The starting design was a 64-residue helical minibinder, modelled against protein cII from Pseudomonadota.

Target sequence: MNSPDQIKNNIINWISNGDSIYEYHDNDVIIDELCFLERKNRADLVYANGKLTAFEIKSKADSLARWESQCSAYLKVFDAVWLCCHNKHALKSIEVTPKEVGIIIVDDTKSGLAILRDAKINKNIDSYYLSDLLWRIELDELCLENNLKVIKKEKIKEVRTRISNELPIEIIRQKVLQKLKLRYESLSHSSN

Starting design: SEAEKKDRENEIAKVFRRLMPQAKNDEKSKKLILDILRDAAENNPEYREFLKEMLEFFEKILEE

The binder's first two helices lay across a largely hydrophobic patch formed by a target helix and neighboring strands. On binder helix 1, Ile12, Val15 and Leu19 covered the target's Leu91, Ile94 and Leu116, while Glu11 formed a salt bridge with the target's Lys99. On helix 2, Leu32 and Ile36 rested against the target's strands. Binder residues Ala40, Asn44 and Leu51 gathered around the target's Leu91. All structures and outcomes described here were computed, by predicting each complex and assessing its interface, and none was measured.

The first step put tryptophan in place of Arg8, and the calculation favored it. The arginine had leaned on the target's Glu95, whereas the tryptophan settled against the target's Leu91, a plausible partner for a broad, nonpolar ring. Binder Gln22 and Leu32 also gained strand contacts. This variant became the parent sequence, the best design so far and the basis for further substitutions.

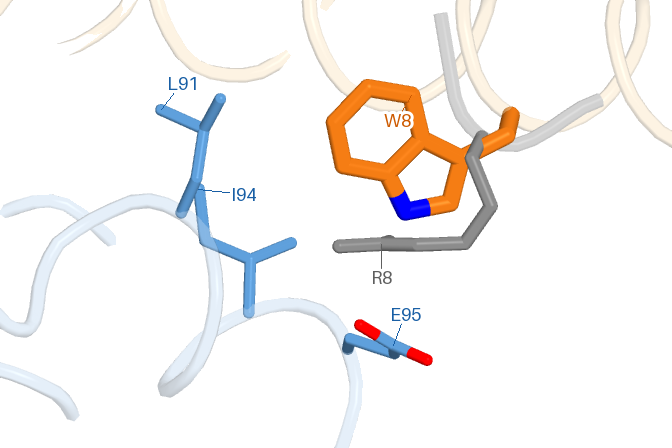
Tryptophan (new, orange) in place of Arg8 (old, gray), with target residues Leu91, Ile94 and Glu95 in blue. Only one of the repeated predictions is pictured each time, with dashes for its possible hydrogen bonds; some don't hold up in repeat predictions, and the text doesn't count them.

Valine in place of Glu11, together with leucine in place of Val15, was strongly disfavored. In the parent, Glu11 had paired with the target's Arg117, and Val15 had nestled against target Ile94 and Leu116. The variant had no reliable modelled pose. Lost charge pairing or crowding could have been responsible, and the parent was kept.

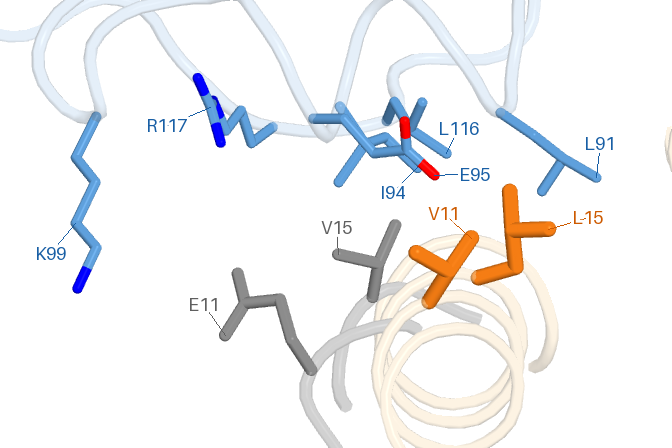
Valine in place of Glu11 and leucine in place of Val15, near target Ile94, Lys99, Leu116 and Arg117.

Phenylalanines in place of both Val15 and Ile36 left the calculation essentially unmoved. Phe15 kept the valine's partners and reached the target's Arg117. Phe36 added target Ala90, Leu91 and Leu116 to the isoleucine's Asn87 and Ile105. Touching more of the target brought no net benefit, so neither ring was retained.

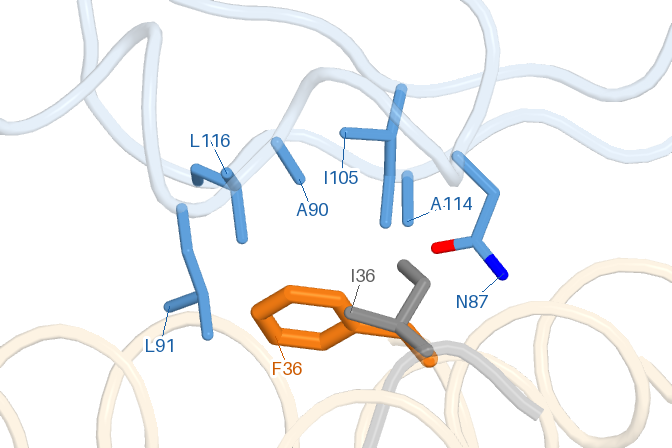
Phenylalanine in place of Ile36, among target Asn87, Ala90, Leu91, Ile105 and Leu116.

The calculation disfavored lysine in place of Glu11. The salt bridge to the target's Arg117 disappeared, and the lysine merely lay against target Ile94. A positive charge was probably a poor match for a site bordered by the target's Lys99 and Arg117. Glu11 stayed.

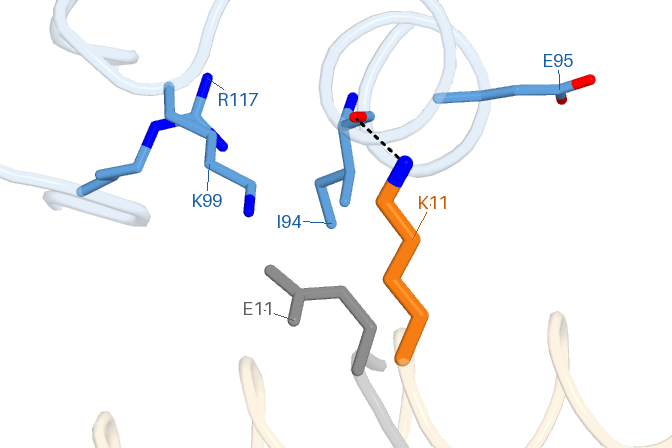
Lysine in place of Glu11, beside target Ile94, Lys99 and Arg117.

Threonine in place of Ile36, on helix 2, was favored. It preserved the isoleucine's packing against target Asn87 and Ile105 and added a hydrogen bond to Asn87. Threonine is branched like isoleucine but carries a hydroxyl, which seemed to suit this partly polar spot. Binder Lys28 and Leu32 also picked up contacts, and Thr36 joined Trp8 in the parent sequence.

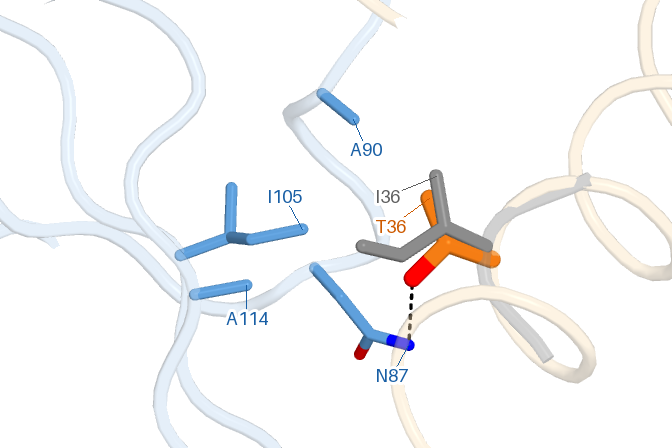
Threonine in place of Ile36, with target Asn87 and Ile105.

Next came arginine in place of Gln22, which the calculation disfavored. The glutamine had rested on the target's Ile115 and hydrogen-bonded to its backbone, while the arginine found no lasting partner. An amide pairs well with exposed strand backbone, and the longer, charged side chain apparently could not do the same job. The glutamine was kept.

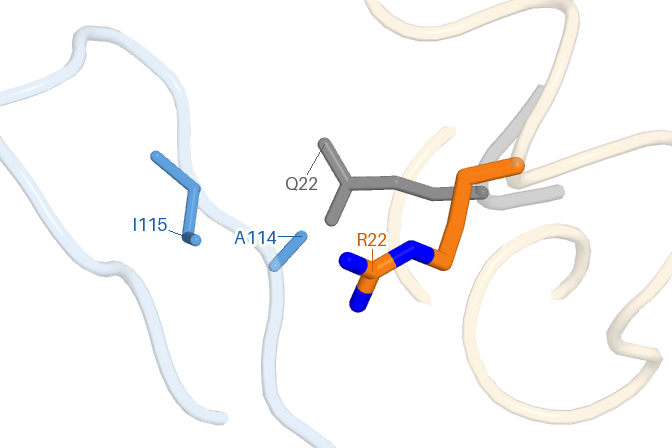
Arginine in place of Gln22, next to target Ala114 and Ile115.

With alanine in place of Lys28, the calculation showed no real preference. The lysine had touched and hydrogen-bonded to Ser111 in a target loop, whereas alanine only grazed that serine and Gly112. The bond evidently counted for little, perhaps because water competes well at an interface's edge. The parent did not change.

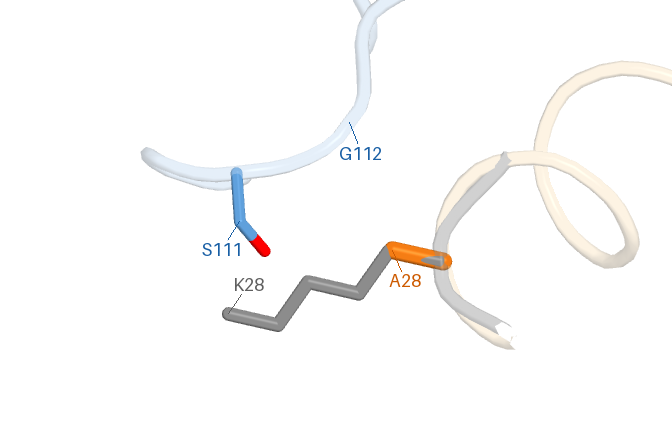
Alanine in place of Lys28, by target Ser111 and Gly112.

Isoleucine in place of Phe16, combined with alanine in place of Ile33, was favored by the calculation. Phe16 had only brushed target Leu91 and Ile94, and Ile33 had lain against target Ala114. Neither replacement held a consistent target contact, but binder Asp7 gained a salt bridge to the target's Lys99, Glu11 packed against that lysine, and Ile12 met target Ile94. The smaller side chains may have let helix 1 seat differently, although neither could be credited alone. Both entered the parent sequence.

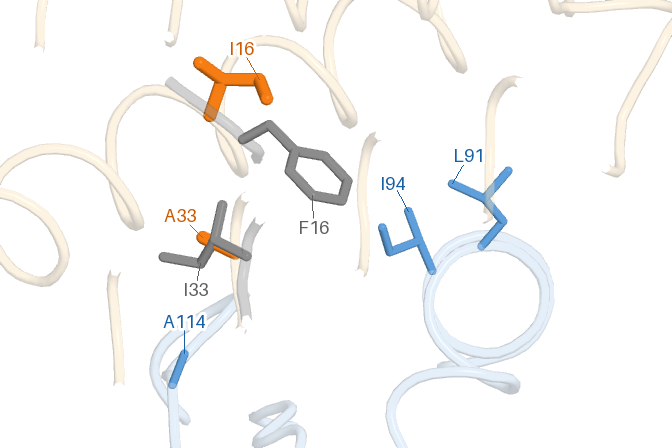
Isoleucine in place of Phe16 and alanine in place of Ile33, with target Leu91, Ile94 and Ala114.

Phenylalanine back in place of Ile16, along with arginine in place of Gln22, was heavily disfavored. The ring made only glancing contact with the target helix, and the arginine gave up the backbone bond to target Ile115, scarcely reaching the target's Asp19. The three helix 1 contacts just gained were lost too, so both substitutions may have contributed. Neither was kept.

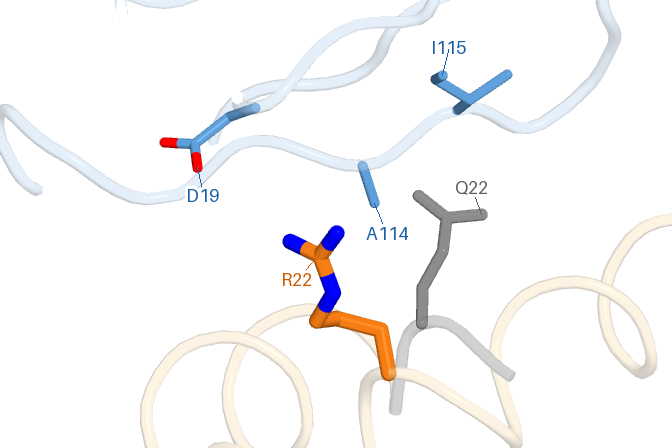
Arginine in place of Gln22, with target Asp19, Ala114 and Ile115.

The calculation strongly disfavored alanine in place of the binder's Leu19. Leucine had packed against the target's Leu116, but alanine only skimmed target Ile115. A methyl group was presumably too short to cover this hydrophobic stretch of strand, and Leu19 remained.

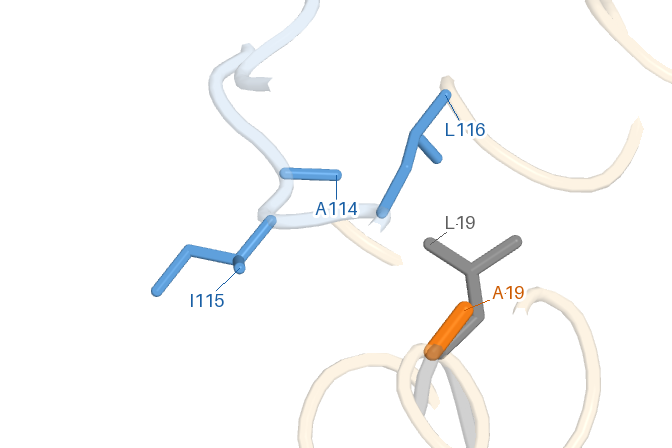
Alanine in place of Leu19, facing target Ile115 and Leu116.

A step with leucine in place of Glu11 and histidine in place of Tyr47 was sharply disfavored and set aside. No dependable pose emerged. In this parent, Glu11 bridged both Lys99 and Arg117 of the target, while Tyr47, in a binder loop, had no regular target contact. Suspicion therefore fell mainly on the missing glutamate.

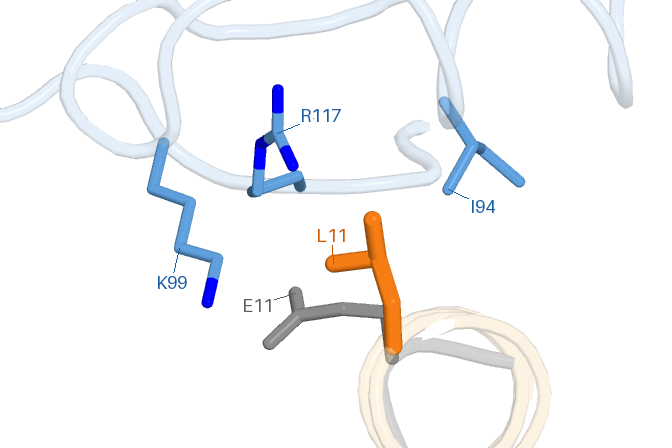
Leucine in place of Glu11, overlaid on the parent's pose near target Ile94, Lys99 and Arg117.

Lysine in place of Glu11, now with asparagine in place of Leu51, was strongly disfavored, and the binder could not be placed with confidence. Besides reversing the charge at position 11, this step put a polar group where helix 3 had packed against the target's Leu91. The cost of Asn51 itself could not be separated out, and the parent stood.

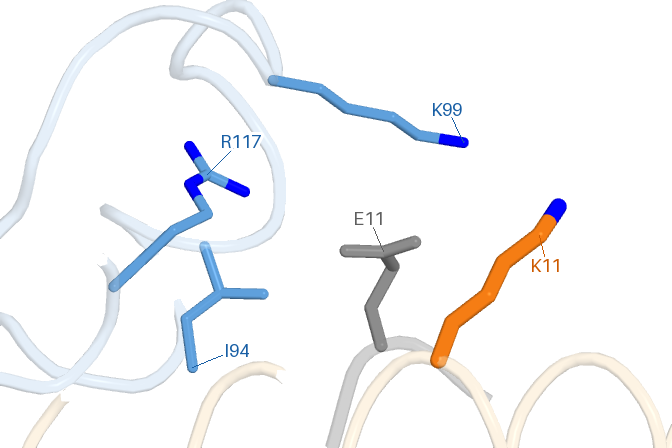
Lysine in place of Glu11, superimposed on the parent's pose beside target Ile94, Lys99 and Arg117.

Lysine in place of Asp35, with arginine in place of Lys60, was neither favored nor disfavored. Neither original residue had a stable target contact in this parent. Lys35 just reached the target's Asn87, Arg60 stayed clear, and binder Lys28 stopped packing against target Ser111. Both positions appeared peripheral, and the pair was not carried forward.

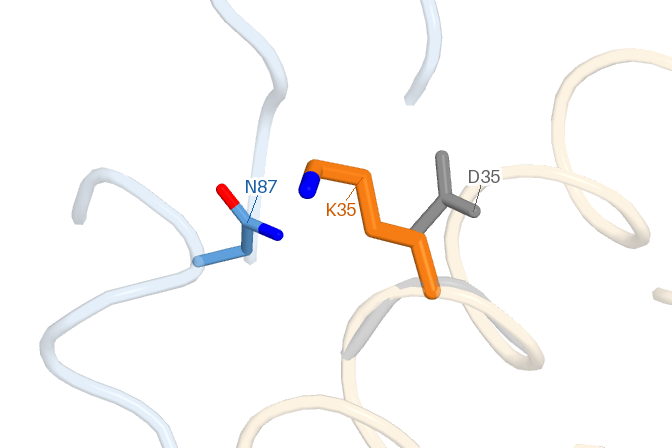
Lysine in place of Asp35, near target Asn87.

On its own, leucine in place of Glu11 was heavily disfavored, again without a trustworthy pose. The earlier collapse thus did not require His47. Leucine offered nonpolar bulk but no carboxylate for the target's Lys99 and Arg117, and it was dropped.

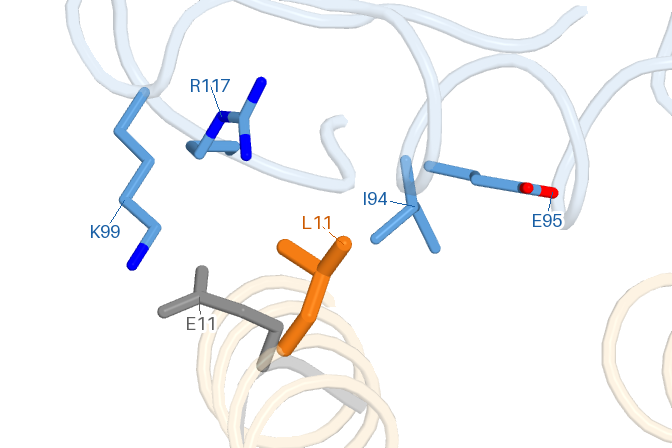
Leucine in place of Glu11, laid onto the parent's pose with target Ile94, Glu95, Lys99 and Arg117.

Tyrosine in place of Glu11 was also strongly disfavored, and its pose was uncertain. Despite its hydroxyl, tyrosine is neutral and could not reproduce the two salt bridges. Taken with the lysine and leucine results, this suggested that the site called for negative charge. The glutamate stayed.

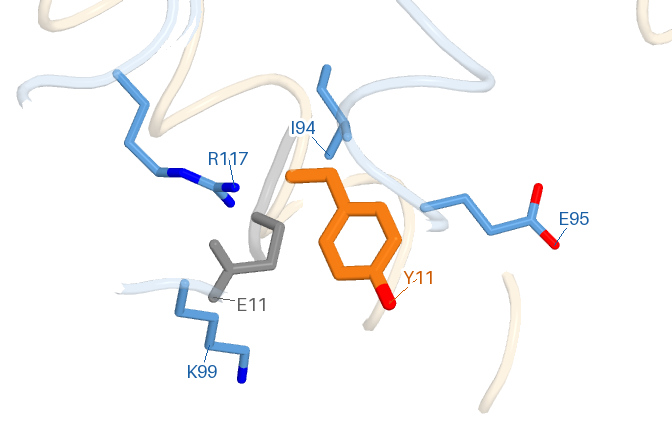
Tyrosine in place of Glu11, overlaid on the parent's pose with target Ile94, Glu95, Lys99 and Arg117.

Glutamate in place of Arg18 was sharply disfavored by the calculation. The arginine had stretched along target Ile115, Leu116 and Asp118, forming a salt bridge with the aspartate. Glutamate kept only the Leu116 packing and brought a like, probably repulsive, charge near Asp118. Binder Asp7 also lost its bridge to target Lys99. The parent was retained.

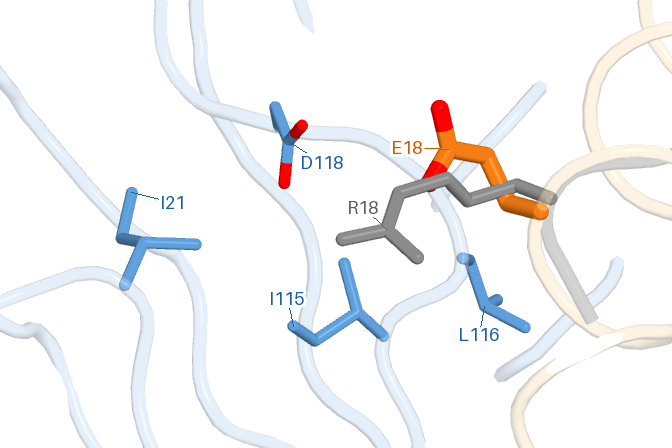
Glutamate in place of Arg18, with target Ile115, Leu116 and Asp118.

Arginine in place of Gln22, paired with lysine in place of Asp35, was strongly disfavored and yielded no convincing pose. Lys35 had been tolerated earlier, so losing the glutamine's bond to target Ile115 was the likelier cause, though a joint effect remained possible. Neither was adopted.

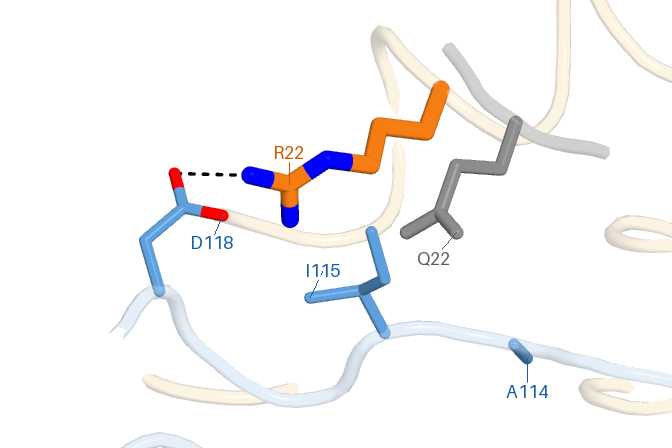
Arginine in place of Gln22, near target Ala114, Ile115 and Asp118.

The calculation heavily disfavored glycine in place of Arg18. The arginine's packing and salt bridge vanished, and binder Gln22 and Leu32 each lost a contact. Since glycine introduced no repelling charge, the arginine's own interactions probably mattered, although glycine may also have loosened the helix. Arg18 was kept.

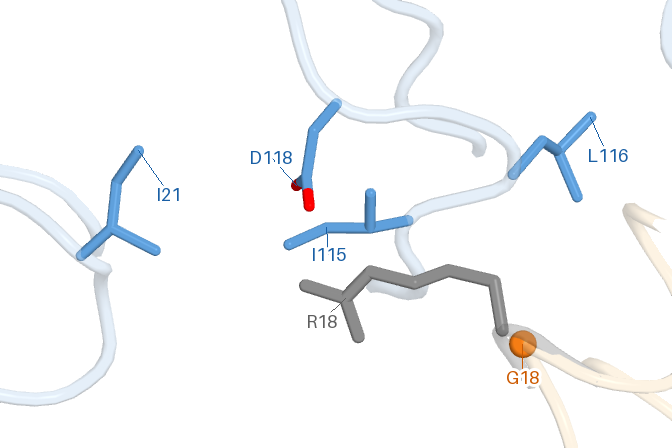
Glycine in place of Arg18, opposite target Ile115, Leu116 and Asp118.

The best design overall carried Trp8, Ile16, Ala33 and Thr36. The calculation favored it by a wide margin over the start, and its interface was confidently predicted.

Final design: SEAEKKDWENEIAKVIRRLMPQAKNDEKSKKLALDTLRDAAENNPEYREFLKEMLEFFEKILEE

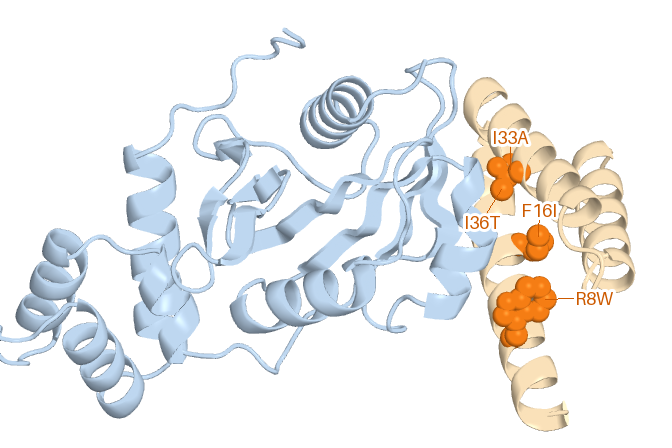
The final complex, with the target pale blue, the binder pale orange, and side chains that differ from the start as orange spheres.

For this target, the predictions favored a hydrophobic center flanked by matched polar groups, carried largely on binder helix 1. They favored glutamate at position 11 facing the target's Lys99 and Arg117, arginine at 18 facing its Asp118, and glutamine at 22 bonding to its Ile115 backbone. The preferred nonpolar residues were tryptophan at 8 against target Leu91 and leucine at 19 against target Leu116. On helix 2, threonine at 36 suited the target's Asn87, and Leu32 made broad contact, though it was never varied. Smaller side chains at 16 and 33 were favored as a pair, while the substitutions tried at 28, 35 and 60 mattered little in the steps confined to those positions.

The predictions argued against removing or reversing the charge at 11 or 18, trimming 19 to alanine, and placing arginine at 22. Extra aromatic bulk at 15 and 36 together offered no computed advantage.